# Side-chain replacements in a minibinder against DcuR

The target was the DNA-binding transcriptional activator DcuR from Arenibacter.

Target sequence: MTYRLLQIDDDPVILFLHDKLLSKYTNSKIGQFENGKLVLDYILQNKDPNKHFMLLLDINMPVMNGWEFMDEISNYELKNNIKAIILTSSADNTDLKKSKTYPNVVNYIQKPLTREKIEKIPLLMKYLELTE

Starting binder sequence: SMNLTLRQVKQLIAIIEPLLVVAIRNVKDAREQGASGEVIGNHEQFQELYEEGLADFYARRKRMIAAGATN

The two are predicted to dock like this:
Amino acid sequence: MTYRLLQIDDDPVILFLHDKLLSKYTNSKIGQFENGKLVLDYILQNKDPNKHFMLLLDINMPVMNGWEFMDEISNYELKNNIKAIILTSSADNTDLKKSKTYPNVVNYIQKPLTREKIEKIPLLMKYLELTE
Amino acid sequence: SMNLTLRQVKQLIAIIEPLLVVAIRNVKDAREQGASGEVIGNHEQFQELYEEGLADFYARRKRMIAAGATN
Repeated sequence: MTYRLLQIDDDPVILFLHDKLLSKYTNSKIGQFENGKLVLDYILQNKDPNKHFMLLLDINMPVMNGWEFMDEISNYELKNNIKAIILTSSADNTDLKKSKTYPNVVNYIQKPLTREKIEKIPLLMKYLELTE
Repeated sequence: SMNLTLRQVKQLIAIIEPLLVVAIRNVKDAREQGASGEVIGNHEQFQELYEEGLADFYARRKRMIAAGATN
């Protein structure tokens, strides 16, 4: 079983900030992707029943947004290999309610991440410890 | 960690430097207002991350220029 943590966000400051924070919890490289299409292509090229991905997924991205990405995953039977934490800048409950319709979305967090938010999610801590 | 061009490194420095100024101010304000240790600690964390990131980007910029990179 291999575990990978991936960041998907079109904001390079967010990618930088979260990379620095998350790197305090792991020595492994954290994948970074600026839209859903790029991360979908990466996952499909690395498709394997023994490879598991945790995604820190922004919704509002160009090319392929986070919801479009989540819908595409279901077409490829990747639901059991992919878990997602939705990251949002919005206080609106609409995205929260929609996130609950996806069984592989395991959490919903307002950006930015903090040490406190990371440490309160046991599954994220597991992926940070086990990522290769 | 990120595979960045010199242009992208310069752009991130220009964006993050004012964010560090704001982060320093936020720590000061939180302390003066008597905020909780948790609130102050969150602001200090952001300041630390910006400081560490800028130091890293400054070093990258220096190395890339020395290696002959151009915008």

All structures were computed, and effects on binding were inferred from their modelled interfaces rather than measured.

## Valine in place of Gln45

Valine in place of Gln45, on the binder's second helix, came out behind in the prediction, so the starting design remained the reference, the best design so far. Glutamine had hydrogen-bonded to the backbone of target Arg115. Valine's short, nonpolar side chain cannot do so, which may explain why the variant could not be placed reliably.

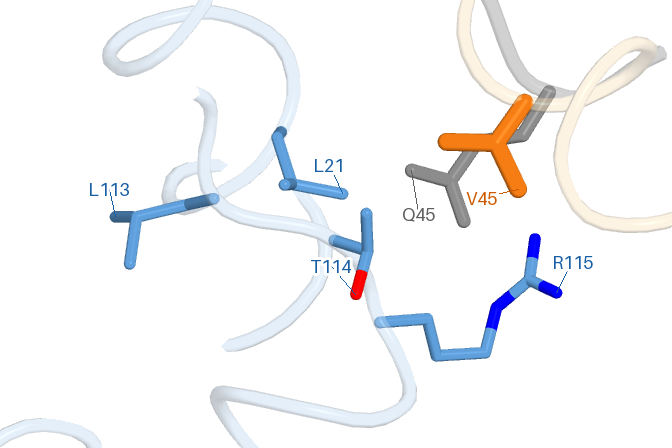
Valine in place of Gln45, laid onto the earlier pose near target Thr114 and Arg115, with the old side chain gray, the new one orange and target residues blue. The close-ups each come from a single predicted structure, whose polar contacts are dashed; a bond that most other predictions lack is treated as absent in the text.

## Glutamate in place of Phe46

Glutamate in place of Phe46, on the second helix, was predicted to be harmless but no better, and was not kept. The ring had rested against target Leu17, Pro112 and Thr114, whereas glutamate retained only Pro112. Other contacts shifted, and new ones may have offset the losses: binder Glu38 formed a salt bridge with target Lys120, and binder Gln45 a hydrogen bond with target Thr114.

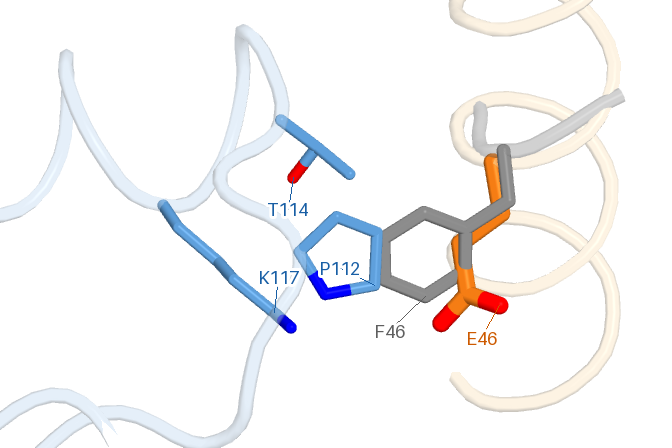
Glutamate in place of Phe46 near target Pro112, Thr114 and Lys117, with the old binder laid onto the new pose.

## Isoleucine in place of Phe46

With isoleucine in place of Phe46, the modelled interface improved, and this variant became the reference. Isoleucine also retained only target Pro112, and the same links to target Lys120 and Thr114 appeared. As with glutamate, binder Ile16 moved from target Phe16 to Val13, while binder Leu49 and Tyr50 lost target Lys20 and Phe16, respectively. The contacts therefore did not explain isoleucine's advantage, although a nonpolar side chain plausibly suited the proline ring better than a carboxylate did.

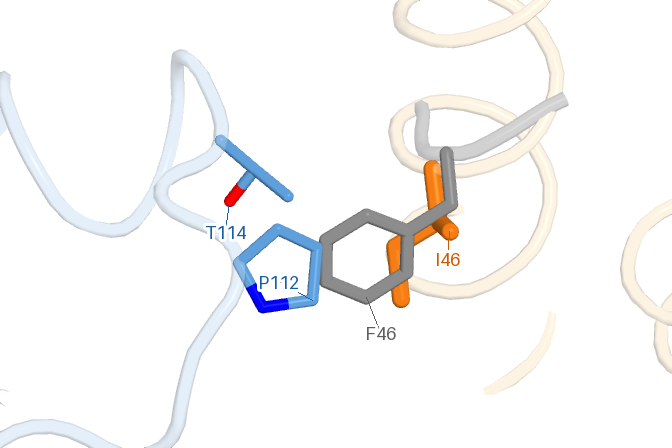
Isoleucine in place of Phe46 near target Pro112 and Thr114, with the old binder laid onto the new pose.

## Methionine in place of Leu49

Methionine in place of Leu49 brought a large predicted loss. From the second helix, leucine had nestled against target Leu17, Leu21 and Pro112, but the variant had no dependable position on the target. Since methionine is also hydrophobic, this patch appeared to favor leucine's compact, branched shape as well as its nonpolar character.

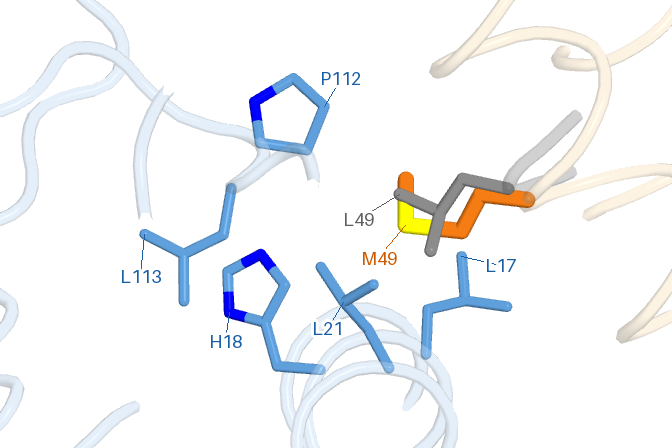
Methionine in place of Leu49, with target Leu17, Leu21 and Pro112.

## Isoleucine in place of Gly53

Isoleucine in place of Gly53 was predicted to be very harmful. The glycine, a helical turn beyond binder Leu49, had only grazed target Phe16, Leu17 and Lys20. The variant's placement was uncertain, perhaps because the helix passed too close to the target to admit a bulky side chain.

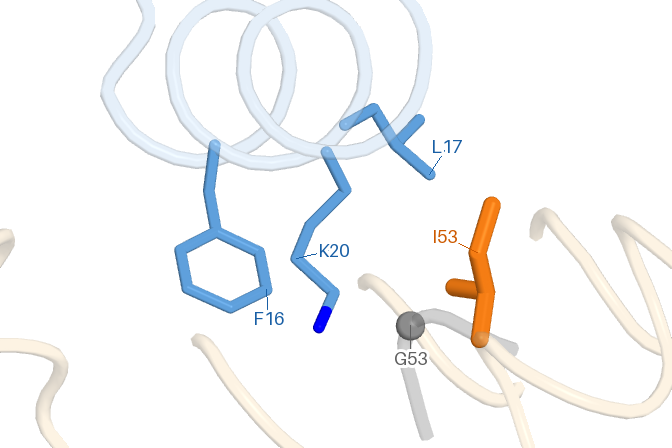
Isoleucine in place of Gly53, beside target Phe16, Leu17 and Lys20.

## Glutamine in place of Leu49

The modelled interface deteriorated sharply with glutamine in place of Leu49. No trustworthy arrangement of the complex emerged. A polar amide would probably be poorly compensated for shedding water against target Leu17, Leu21 and Pro112, the nonpolar residues that leucine had covered.

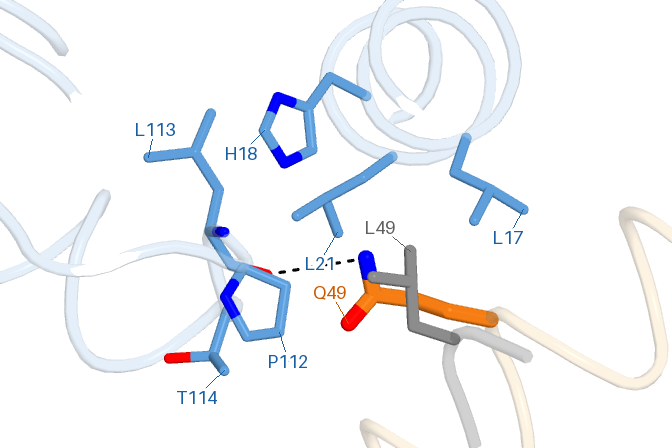
Glutamine in place of Leu49, near target Leu17, His18, Leu21 and Pro112.

## Lysine in place of Leu49

Lysine in place of Leu49 fell far behind in the prediction. Its contacts could not be assigned with confidence, but taking over leucine's site would have put a charge among target Leu17, Leu21 and Pro112. Nearby target Arg115 may have made a positive charge still less welcome.

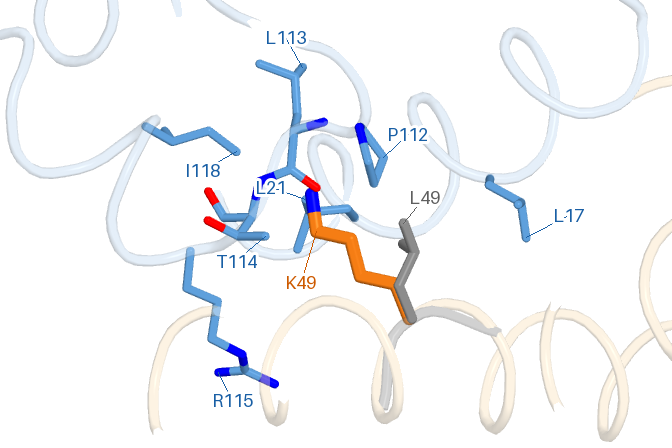
Lysine in place of Leu49, laid onto the earlier pose near target Leu17, Leu21, Pro112 and Arg115.

## Tyrosine in place of Glu52

Tyrosine in place of Glu52, on the second helix, produced a predicted loss. Glutamate had lain against target Lys20 and formed a salt bridge with target Lys24. Tyrosine touched both lysines, and binder Asp56 gained packing against target Lys20, but the added contact apparently did not repay the lost charge pairing.

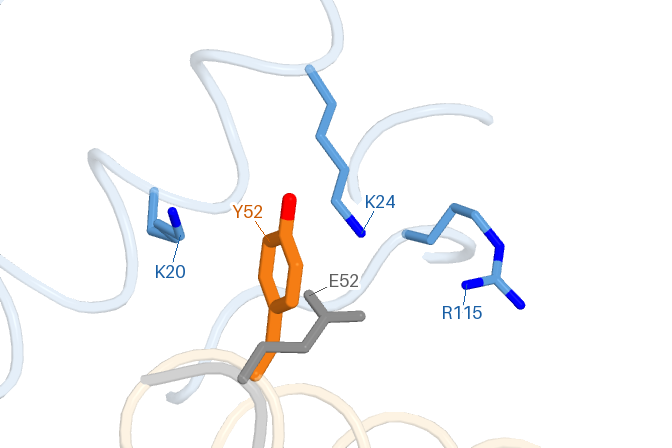
Tyrosine in place of Glu52, with target Lys20, Lys24 and Arg115.

## Glutamine in place of Leu49 and valine in place of Gly53

Together, glutamine in place of Leu49 and valine in place of Gly53 were predicted to be severely harmful. Leucine's hydrophobic packing and glycine's light contact gave way to an unreliable model. The glutamine alone had already caused a large predicted loss, so any crowding by valine could not be judged separately.

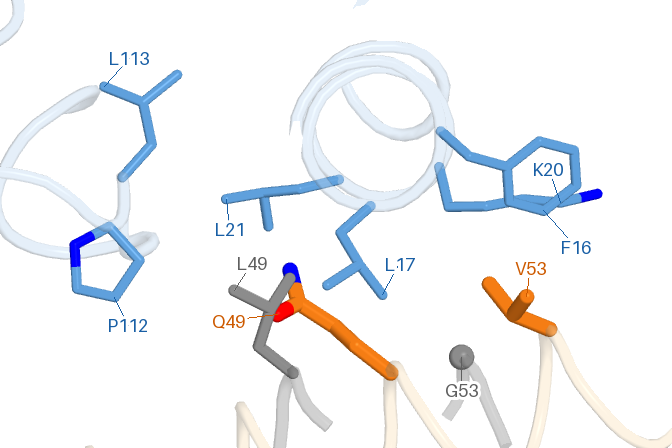
Glutamine in place of Leu49 and valine in place of Gly53, near target Phe16, Leu17, Lys20 and Leu21.

## Aspartate in place of Asn42 and histidine in place of Leu49

A large predicted loss followed from aspartate in place of Asn42 combined with histidine in place of Leu49. Asparagine, on the second helix, had merely brushed target Thr114, Glu116 and Lys117, and the variant could not be positioned with certainty. Earlier variants made the removal of leucine from its hydrophobic patch the likelier cause, though neither replacement was isolated.

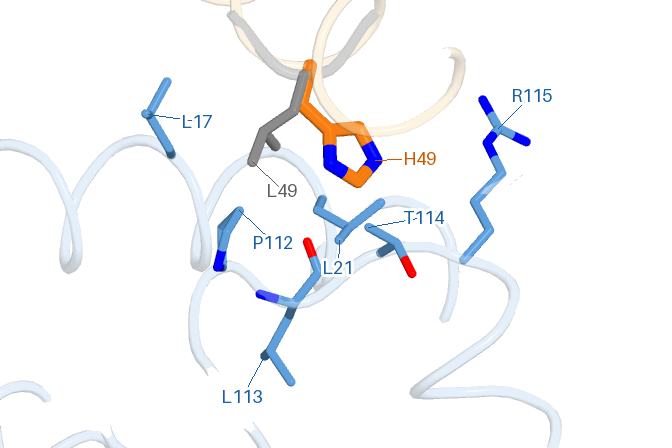
Histidine in place of Leu49, laid onto the earlier pose near target Leu17, Leu21 and Pro112.

## Lysine in place of Glu38 and glutamine in place of Glu48

The variant with lysine in place of Glu38 and glutamine in place of Glu48, both on the second helix, came out behind in the prediction. Binder Glu38 had paired with target Lys120 while lying near the like-charged target Glu116; lysine simply packed against the latter. Binder Glu48 had paired with target Arg115, which glutamine scarcely reached. Losing the salt bridges may have outweighed any relief of repulsion, but each replacement's share was unresolved.

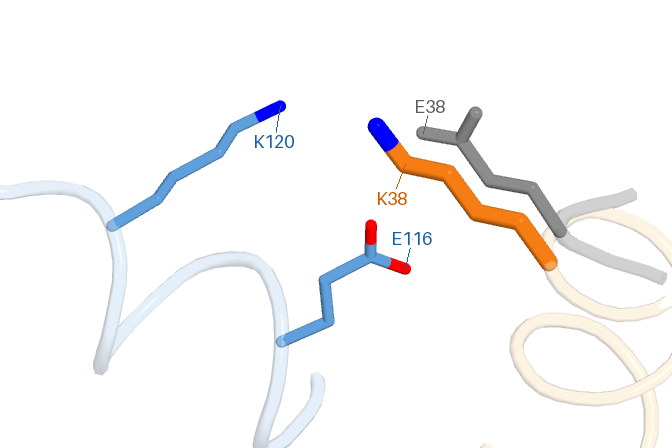
Lysine in place of Glu38, with target Glu116 and Lys120.

## Phenylalanine in place of Leu12

Phenylalanine in place of Leu12, on the first helix, gave a large predicted gain and was carried into the new reference. Leucine had contacted target Pro12, and the larger ring extended to target Val13 as well, probably burying more of this nonpolar surface. Elsewhere, binder Arg60 came against target Phe16, while binder Glu52 lost its packing with target Lys20.

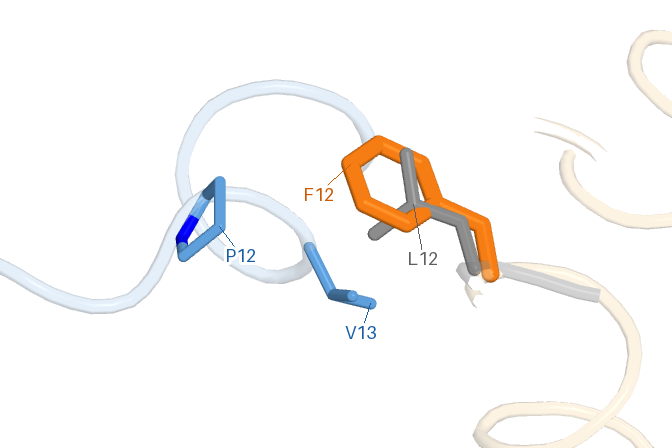
Phenylalanine in place of Leu12, beside target Pro12 and Val13.

## Isoleucine in place of Gly41 and leucine in place of Phe57

With isoleucine in place of Gly41 and leucine in place of Phe57, the modelled interface improved greatly, and both second-helix replacements entered the reference. Glycine had made no consistent contact, and isoleucine only skimmed target Glu116. Leucine, like the ring before it, lay against target Phe16.

That target residue lost binder Arg60 but gained binder Leu4 and Phe12, and binder Ile16 reached target Leu17. The smaller leucine may have let its neighbors close in, and isoleucine may have steadied the helix relative to flexible glycine, but neither was examined alone.

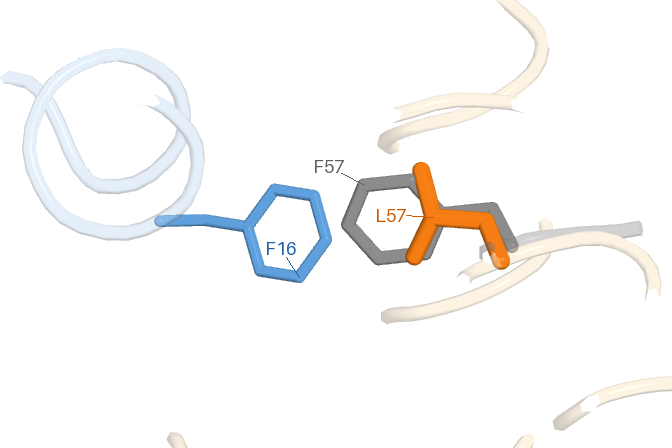
Leucine in place of Phe57, with target Phe16.

## Tryptophan in place of Gln45 and aspartate in place of Gly53

Tryptophan in place of Gln45, together with aspartate in place of Gly53, finished far behind in the prediction. Glutamine had hydrogen-bonded to target Thr114 and the backbone of target Arg115 and Glu116, an arrangement a bulky indole was unlikely to reproduce. Aspartate added size and charge where glycine had approached target Phe16 and Leu17. Either could have been responsible, and the variant's geometry was too uncertain to interpret.

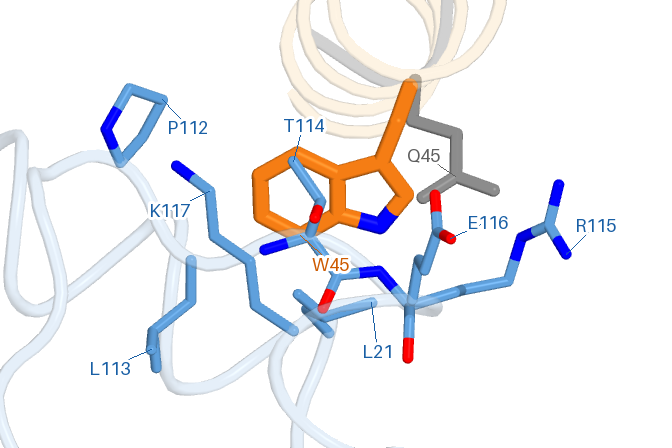
Tryptophan in place of Gln45, laid onto the earlier pose near target Thr114, Arg115 and Glu116.

## Tryptophan in place of Glu38

Tryptophan in place of Glu38 left the prediction essentially level, and the reference kept its glutamate. The ring lay across target Glu116 and Lys120, removing both the like-charge encounter with the former and the salt bridge with the latter. These effects and the new packing seemed roughly to cancel.

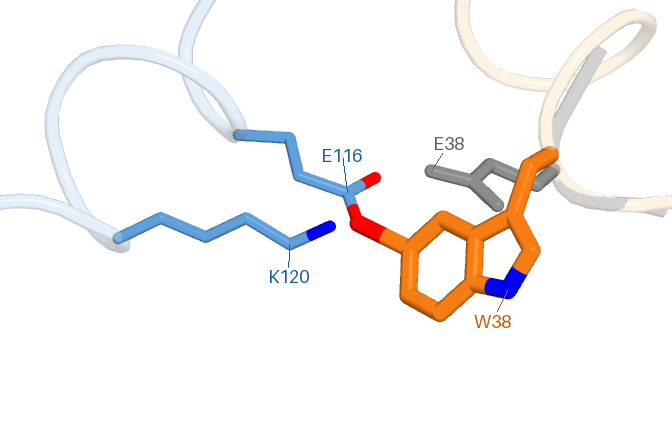
Tryptophan in place of Glu38, beside target Glu116 and Lys120.

## Phenylalanine in place of Ile16 and glutamine in place of Glu52

The modelled interface deteriorated greatly with phenylalanine in place of Ile16 and glutamine in place of Glu52. On the first helix, the new ring kept isoleucine's contacts with target Val13 and Leu17 and added target Phe16. Glutamine reduced the salt bridge with target Lys24 to a hydrogen bond. Losing that charge was consistent with the earlier tyrosine result, but the ring may also have crowded the interface, and the two effects could not be separated.

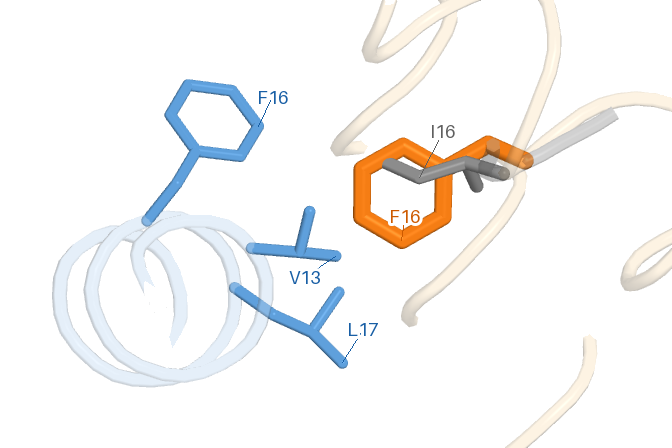
Phenylalanine in place of binder Ile16, with target Val13, Phe16 and Leu17.

## Alanine in place of Ser1 and proline in place of Leu49

Alanine in place of Ser1 with proline in place of Leu49 was predicted to be harmful, and the reference stood. At the binder's N terminus, alanine and serine alike made only glancing contact with target Asp19. Proline kept just a faint touch on target Leu17 and lost target Leu21 and Pro112, while the salt bridge from binder Glu38 to target Lys120 disappeared. Lost packing and helix strain were plausible causes, though the contacts did not explain why this loss was milder than the others involving position 49.

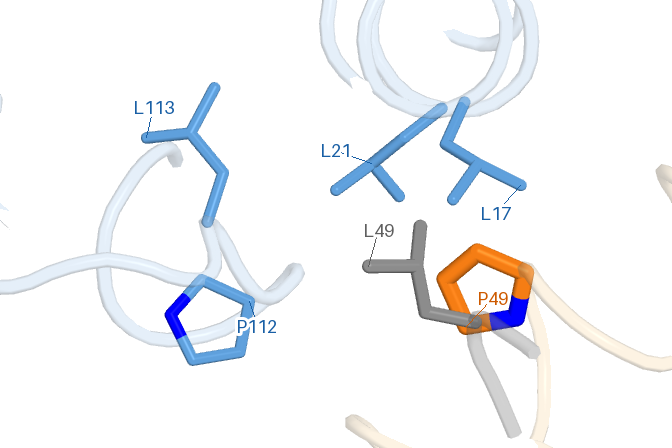
Proline in place of Leu49, near target Leu17, Leu21 and Pro112.

## The final design and the target's preferences

The best design carried phenylalanine in place of Leu12, isoleucine in place of both Gly41 and Phe46, and leucine in place of Phe57. It came out far ahead of the start in the prediction, with a confidently modelled interface.

Final binder sequence: SMNLTLRQVKQFIAIIEPLLVVAIRNVKDAREQGASGEVIINHEQIQELYEEGLADLYARRKRMIAAGATN

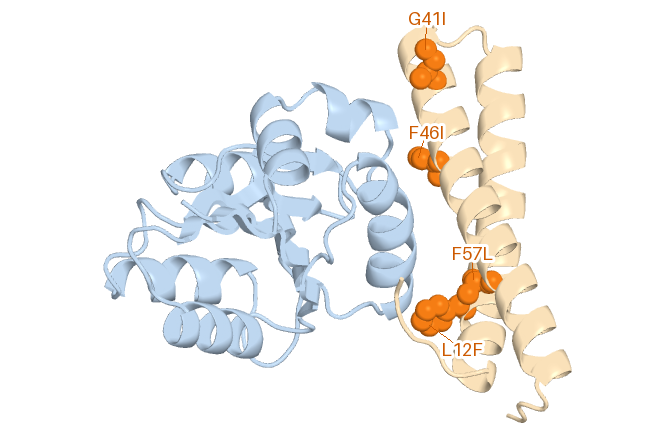
The final complex, with the target pale blue, the binder pale orange and side chains that differ from the start as orange spheres.

The predictions favored a closely fitted hydrophobic center. At binder position 49, facing target Leu17, Leu21 and Pro112, every variant lacking leucine fell behind. Phenylalanine was preferred at binder position 12, over target Pro12, Val13 and Phe16, and isoleucine at 46, against target Pro112. Binder Ile41 and Leu57 were favored as a pair, while binder Met2, Leu4, Ile15, Ile16 and Tyr50 supplied further nonpolar contact.

Around this center, the favored design matched polar groups to specific partners. Binder Gln45 hydrogen-bonded to the target stretch from Thr114 to Glu116, and the acidic binder residues Glu48, Glu52 and Asp56 met target Arg115, Lys24 and Lys20, respectively. Binder position 38 accepted either glutamate or tryptophan. The predictions argued against replacing Leu49, putting a hydrophobic residue at 45, giving up the charge at 52, or adding bulk at Gly53, where sparse contact did not appear to mean spare room.